Q: What is the target?

A: It is the damage-inducible protein DinB from an Acidobacteriota bacterium, possibly just one domain of it. The binder is an 88-residue minibinder.

Q: What does the site look like?

A: It combines strands bearing hydrophobic and charged side chains, a histidine-rich helical surface, and polar loops. All structures here are computed, and every change in binding is judged from a model of the interface, with no laboratory measurement.

Q: Here is the target sequence: MRIAESLIAELEREGKSTERILERVPQDNVDWRPHAKSRTIGELAWHLATLPRMGVVGLREGKRETSGARPPQRAGSDFVGTFRQSLEELKTELNATSDEVLLNEKFSFVRNGEPVLSFPKLGLIRTVILNHSIHHRGQLSVYLRLLDVPVPVVYGSTADEDAFERR

And here is the starting binder: SSSLEDIEKVPGAKPEDVMAVLLDFKDDNDEFIMDVLEVYGLTKEEVREGVEELYKDKGDEEEMEEAIEYFQKMAELAEARKAARAAS

Modelled complex:
Amino acid sequence: MRIAESLIAELEREGKSTERILERVPQDNVDWRPHAKSRTIGELAWHLATLPRMGVVGLREGKRETSGARPPQRAGSDFVGTFRQSLEELKTELNATSDEVLLNEKFSFVRNGEPVLSFPKLGLIRTVILNHSIHHRGQLSVYLRLLDVPVPVVYGSTADEDAFERR
Amino acid sequence: SSSLEDIEKVPGAKPEDVMAVLLDFKDDNDEFIMDVLEVYGLTKEEVREGVEELYKDKGDEEEMEEAIEYFQKMAELAEARKAARAAS
Repeated sequence: MRIAESLIAELEREGKSTERILERVPQDNVDWRPHAKSRTIGELAWHLATLPRMGVVGLREGKRETSGARPPQRAGSDFVGTFRQSLEELKTELNATSDEVLLNEKFSFVRNGEPVLSFPKLGLIRTVILNHSIHHRGQLSVYLRLLDVPVPVVYGSTADEDAFERR
Repeated sequence: SSSLEDIEKVPGAKPEDVMAVLLDFKDDNDEFIMDVLEVYGLTKEEVREGVEELYKDKGDEEEMEEAIEYFQKMAELAEARKAARAAS
């Protein structure tokens, strides 16, 4: 099995759960935040929805310019539609990506045109996209709980949803 | 997951350049942050100097000091994790 095929299978499996969480974000409350120092729920959801595009650009270009001292801002509110589209784009790009590219070509974070940190493109997908998305999904589930929005099944039952009924 | 063998130190990268990358991950991926800090071996002072340079002409002093405190804690945790591995 190609490395990309294994990554695509994981992206699809995890993506179903991420989509279920994003579906629950209340559109009439996107500016709510749990703390002044935290992202709003809309900012977090948008970041999560667009992470796969970071993977696409990273595979194609091999680099990403740092944003510096300011975190990304929310540019939209169609979290589910954006996530579906960005995930399909990433799966398509991965499907065209060989094991040699993933293992041997580097991805670099760049500042002012100069590489700062480099690692294999596999590390971009594994760490920056997949692991990072799962972390943010976990954060977002806590936001939903704090807003009294029912939390969907991700890996097992929640107080609101039985895993055996969610099929 | 991130491992030290997946991250390559770039020769000549300055503390402020490393901190600029890590700032994008503040509160988002502590494990990745610790991995990078461990690879570069940045001291608490180098972390402070790097963050101060990033905020030099732009940042709120309160936001800057919060970032310094956060990343210095991450560097301390990275050092402790490294020491634990060496002892095992």

What does the substitution K26F do, in the loop after the binder's first helix?

A: The candidate is predicted to bind more tightly. K26 has no steady partner, whereas the phenylalanine rests against the target's R70, and binder L23 joins it there. Removing a positive charge near an arginine and offering a flat ring instead plausibly helps. K26F is carried forward.

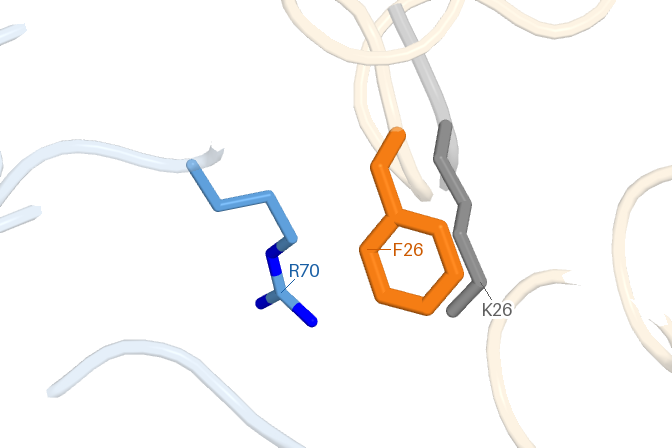
K26F beside target R70, with the old side chain in gray, the new one in orange and target residues in blue. These views use one predicted model apiece and draw its polar contacts as dashes; the discussion ignores those that don't recur across predictions.

Q: And D24E, in the first helix?

A: Predicted binding is stronger again. The aspartate already hydrogen bonds to the target's T66 and S67. Glutamate keeps those bonds, packs against S67 and reaches the backbone of G68, so its extra length seems to suit this loop. Elsewhere, binder S3 and D6 meet target T127, and binder F26 leaves R70 for the target's F109, V128 and H132. With K26F and D24E, this becomes the best design so far.

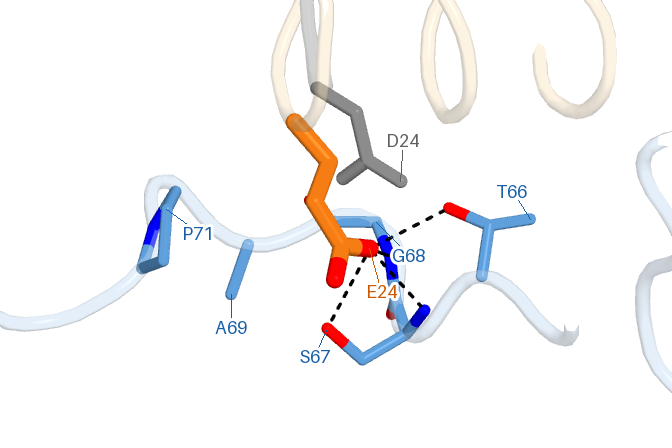
D24E with target T66, S67 and G68.

Q: What about F32Q, in the second helix?

A: This is expected to be a weaker binder. The phenylalanine lies against the target's L117, F119 and T127. Glutamine stays on T127 and hydrogen bonds to its backbone, but loses both hydrophobic partners. The polar bond apparently cannot make up for that packing, so F32 stays.

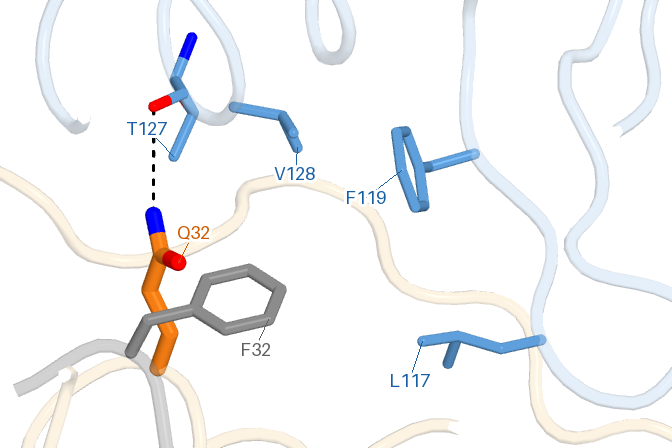
F32Q with target L117, F119 and T127.

Q: How does I7Y fare, in the binder's N-terminal loop?

A: It is predicted to bind more weakly. Isoleucine touches the target's F119, and tyrosine touches both F119 and L117, so the local contacts do not explain the result. Binder S3 and D6 lose their hold on the target, which may mean the larger ring displaces the loop. I7 is retained.

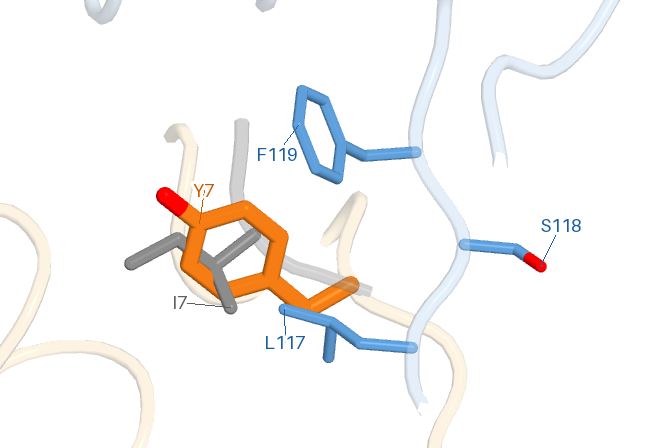
I7Y with target L117 and F119.

Q: What happens with N29M, in the loop before the second helix?

A: The substitution is predicted to be tolerated, with no clear gain. Asparagine packs against the target's H135, and methionine extends that to H132. Binder D6 loses its contacts here too, so that loss alone need not signal weaker predicted binding. The best design so far is unchanged.

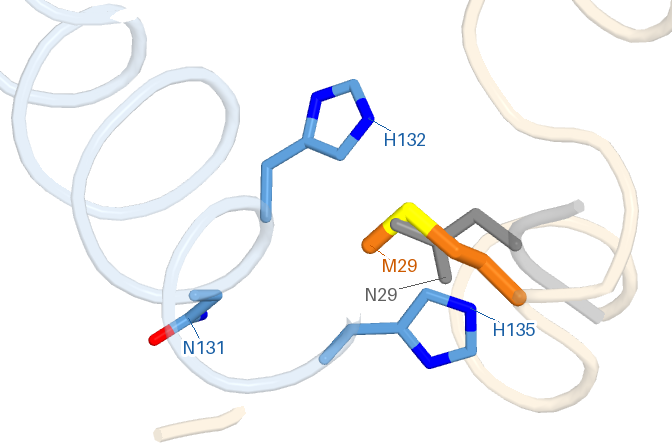
N29M with target H132 and H135.

Q: And E24W?

A: Predicted binding is much weaker. Tryptophan leans on the target's R64 and T66, but the glutamate's hydrogen bonds to T66, S67 and G68 disappear, and the binder shifts on the target. A bulky ring seems a poor replacement for a carboxylate that can accept bonds from the loop's hydroxyls and backbone. E24 stays.

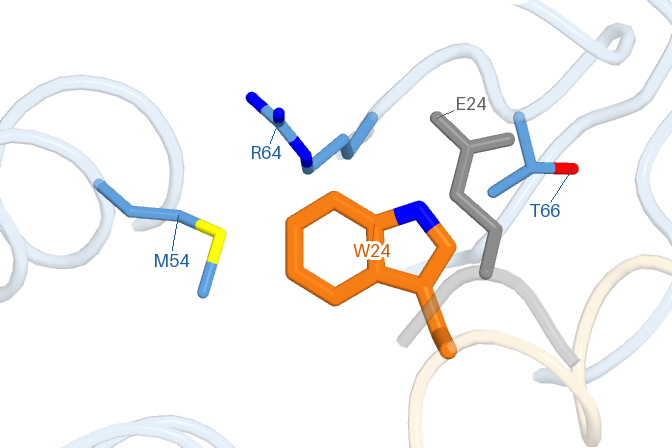
E24W with target M54, R64 and T66, the old binder laid onto the new pose.

Q: What does V36P do, in the second helix?

A: It is predicted to be very damaging. Valine packs against the target's L117, while proline has no lasting contact. Proline also lacks the amide hydrogen that a helix uses, so it may disturb the segment carrying binder F32 and Y40. The valine is kept.

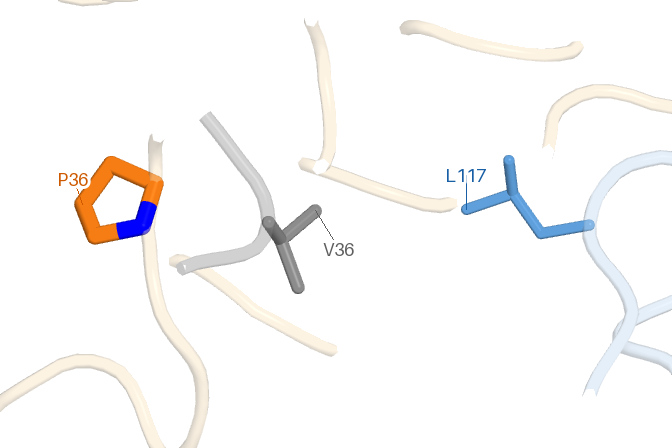
V36P with target L117.

Q: What about A20E, in the first helix, together with F26W?

A: The candidate is expected to be a far weaker binder. Alanine 20 packs on the target's R111; glutamate adds a salt bridge there and hydrogen bonds with T66 and G68. Meanwhile, tryptophan 26 sits on target R70, giving up the phenylalanine's place against F109, V128 and H132. That lost packing is a plausible cause, but neither substitution is seen alone, so the blame cannot be assigned. Both are dropped.

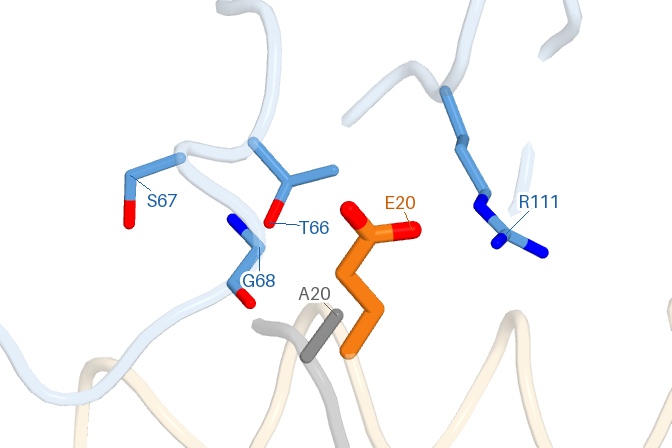
A20E with target T66, G68 and R111.

Q: How about D17M, also in the first helix?

A: It is predicted to bind much more weakly. Both side chains touch the target's R111 and V116, but only aspartate forms a salt bridge with R111. This suggests that the position needs the negative charge as well as the contact. D17 remains.

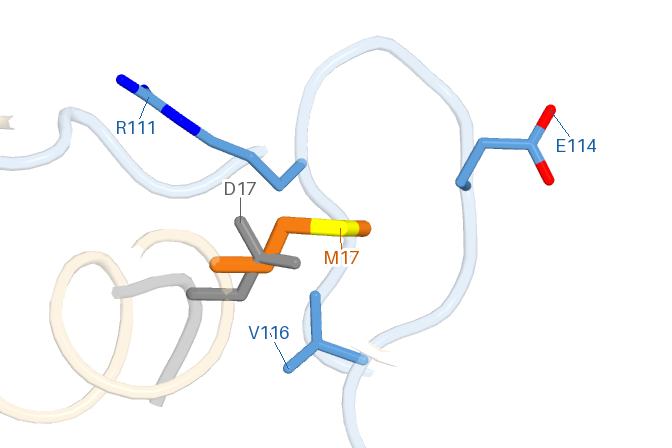
D17M with target R111 and V116.

Q: What comes of pairing E8A, in the N-terminal loop, with N29D?

A: Predicted binding is about the same. Alanine 8 loses the salt bridge to the target's K106 and the packing on P120, but keeps the backbone-to-backbone hydrogen bond with S118. Aspartate 29 stays on target H135 and adds a hydrogen bond to H132. Either both changes matter little or they offset each other. Neither is adopted.

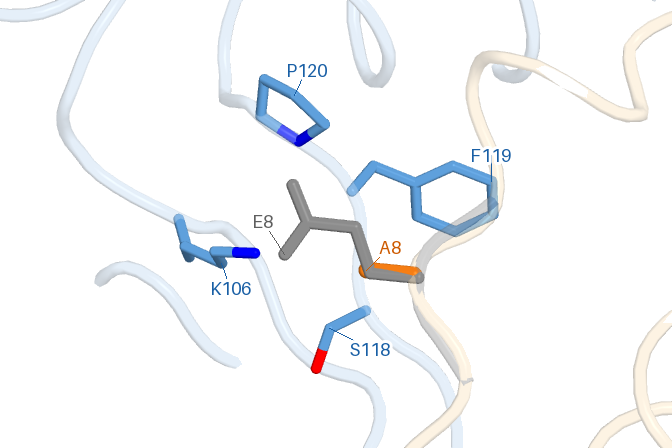
E8A with target K106, S118 and P120.

Q: And A13D, in the loop leading into the first helix?

A: This is predicted to be strongly damaging. Alanine and aspartate both touch the target's V116, so the partner does not change. A likely cost is placing a charge against a hydrophobic side chain, where it sheds water without gaining a salt bridge. A13 is kept.

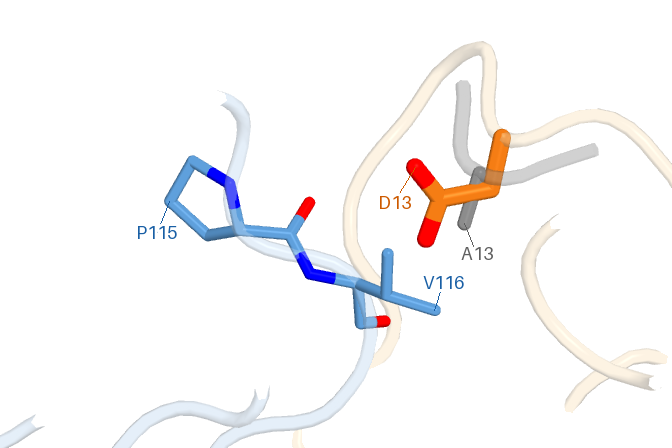
A13D with target P115 and V116.

Q: What do D27P and G59D, both in binder loops, do together?

A: The pair is predicted to be advantageous. Aspartate 27 forms salt bridges with the target's R39 and R70, whereas proline only packs against R39. Position 59 has no steady target contact before or after, so the contacts offer no clear explanation. Proline might stiffen the loop beside binder F26, or aspartate 59 might act through the fold or overall charge, but their effects cannot be separated. Both join K26F and D24E in the best design so far.

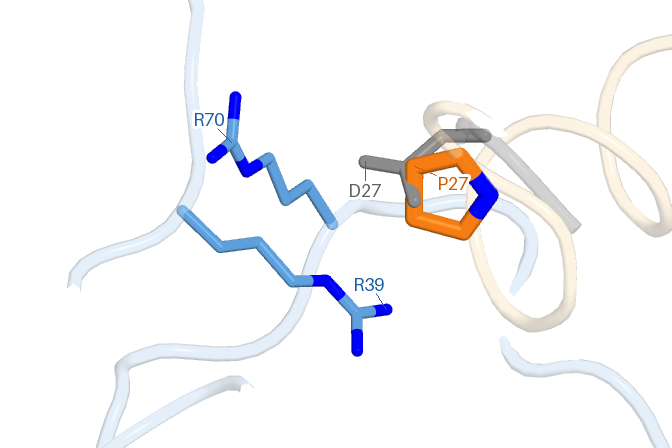
D27P with target R39 and R70.

Q: How does F32Q fare on this new background?

A: Predicted binding is far weaker. Glutamine hydrogen bonds to the target's H132 as well as the backbone of T127, yet again lacks the phenylalanine's packing on L117 and F119. Seeing this on both backgrounds supports the inference that the patch needs hydrophobic cover. F32 stays.

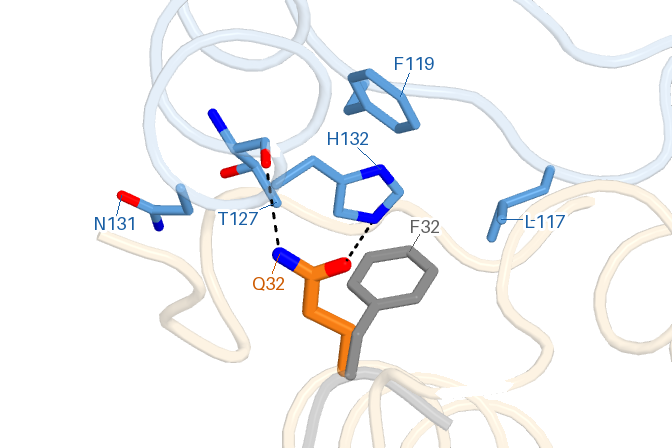
F32Q with target L117, F119, T127 and H132.

Q: What about L23E, in the first helix?

A: It is predicted to be tolerated, leaving binding essentially level. Leucine touches the target's A69, and glutamate touches A69 and R70, while binder E24 loses its hydrogen bond to T66. The position seems able to take either a hydrophobic or an acidic side chain. The best design so far keeps L23.

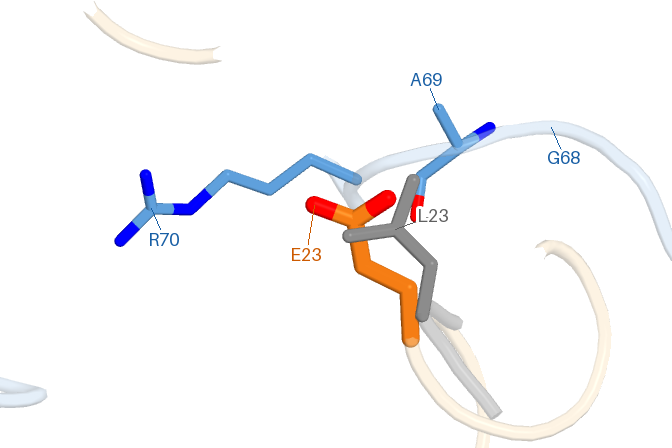
L23E with target A69 and R70.

Q: And if L23E is combined with E8I?

A: That candidate is expected to be a much weaker binder. Glutamate 23 now forms salt bridges with the target's R39 and R70. Isoleucine 8 keeps the backbone bond to S118 but trades K106 and P120 for L117 and F119, and binder I7 loses its contact with F119.

Since L23E alone is neutral in the predictions, suspicion falls on E8I or the combination. The missing K106 salt bridge is an incomplete explanation, because the candidate with E8A lacks it too. More likely, isoleucine competes with its neighbour for the hydrophobic patch. Neither substitution is kept.

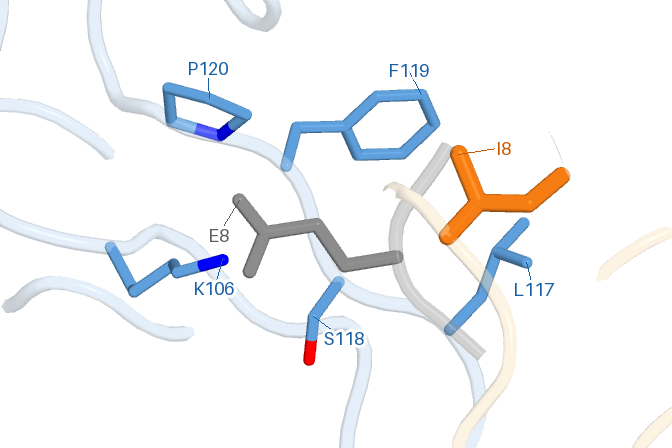
E8I with target K106, L117, S118 and F119.

Q: What does F26Y do?

A: It is predicted to bind more weakly. Tyrosine keeps the phenylalanine's contacts with the target's F109 and H132 but loses V128. Its hydroxyl gains no hydrogen bond and may keep the ring from settling fully. This fits with the larger tryptophan leaving that spot altogether, and F26 is retained.

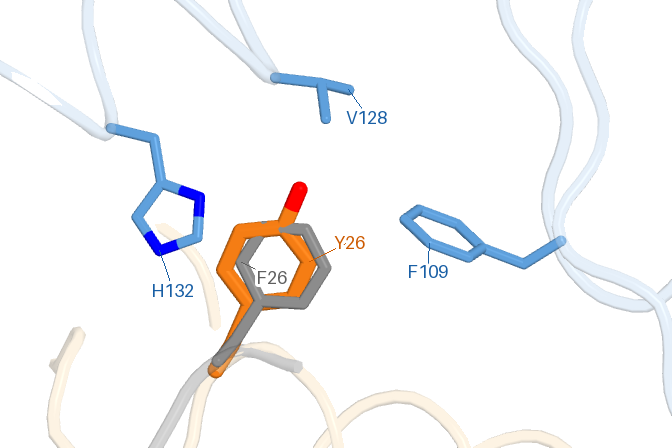
F26Y with target F109, V128 and H132.

Q: How about V10Y, in the N-terminal loop?

A: The substitution is predicted to be severely damaging. Valine lies along the target's P115, V116 and L117. Tyrosine keeps these partners and adds packing and a hydrogen bond at S118, so its own contacts do not account for the drop. Binder D6 and I7 lose theirs, perhaps because the ring pushes the loop out of place. V10 stays.

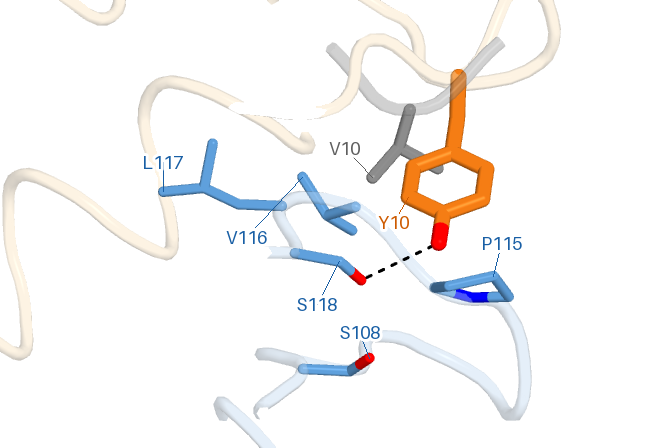
V10Y with target P115, V116, L117 and S118.

Q: And E24S?

A: Predicted binding is much weaker. Glutamate hydrogen bonds to the target's T66 and S67, while serine makes no steady contact, and binder F25 also loses target M54. Serine is polar but probably too short. Taken with aspartate and tryptophan, it suggests that this position needs both reach and a good hydrogen bond acceptor. E24 is kept.

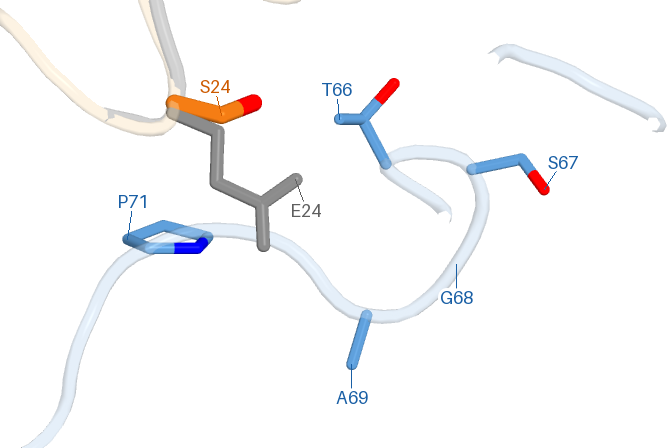
E24S with target T66, S67 and G68.

Q: Which design is best overall?

A: The one carrying D24E, K26F, D27P and G59D. It is predicted to bind much more tightly than the starting design, and its interface is modelled with confidence.

Its sequence is: SSSLEDIEKVPGAKPEDVMAVLLEFFPDNDEFIMDVLEVYGLTKEEVREGVEELYKDKDDEEEMEEAIEYFQKMAELAEARKAARAAS

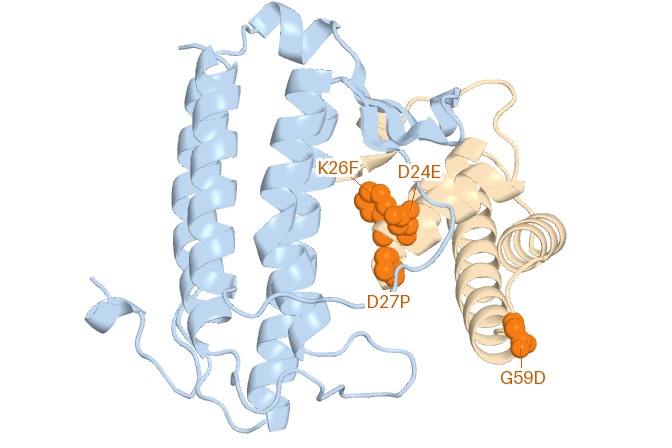
The whole final complex, with the target in pale blue, the binder in pale orange and the side chains that differ from the start as orange spheres.

Q: What does this target want from a binder?

A: The predictions favor hydrophobic cover on its strands and the adjoining helix. Binder F26 sits against target F109, V128 and H132, binder F32 against L117, F119 and T127, and binder V36 against L117. Compact nonpolar side chains at binder positions 7, 10 and 13 line the target strand from P115 to F119, where the backbone of binder residue 8 pairs with S118.

They also favor well-placed acids: aspartate at binder position 17 for target R111, and glutamate at 24 for the T66 and S67 loop. Proline at 27 and aspartate at 59 are favored as a pair, while positions 23 and 29 appear more permissive.

The predictions argue against tyrosine at 7, 10 or 26, a charge at 13, glutamine at 32, proline in the second helix at 36, and giving up the acid at 17 or 24. Isoleucine at 8 and tryptophan at 26 are suspect, though each appears only in combination. Added contacts often accompany weaker predicted binding here, so the models favor side chains that fit their patch and leave their neighbours in place.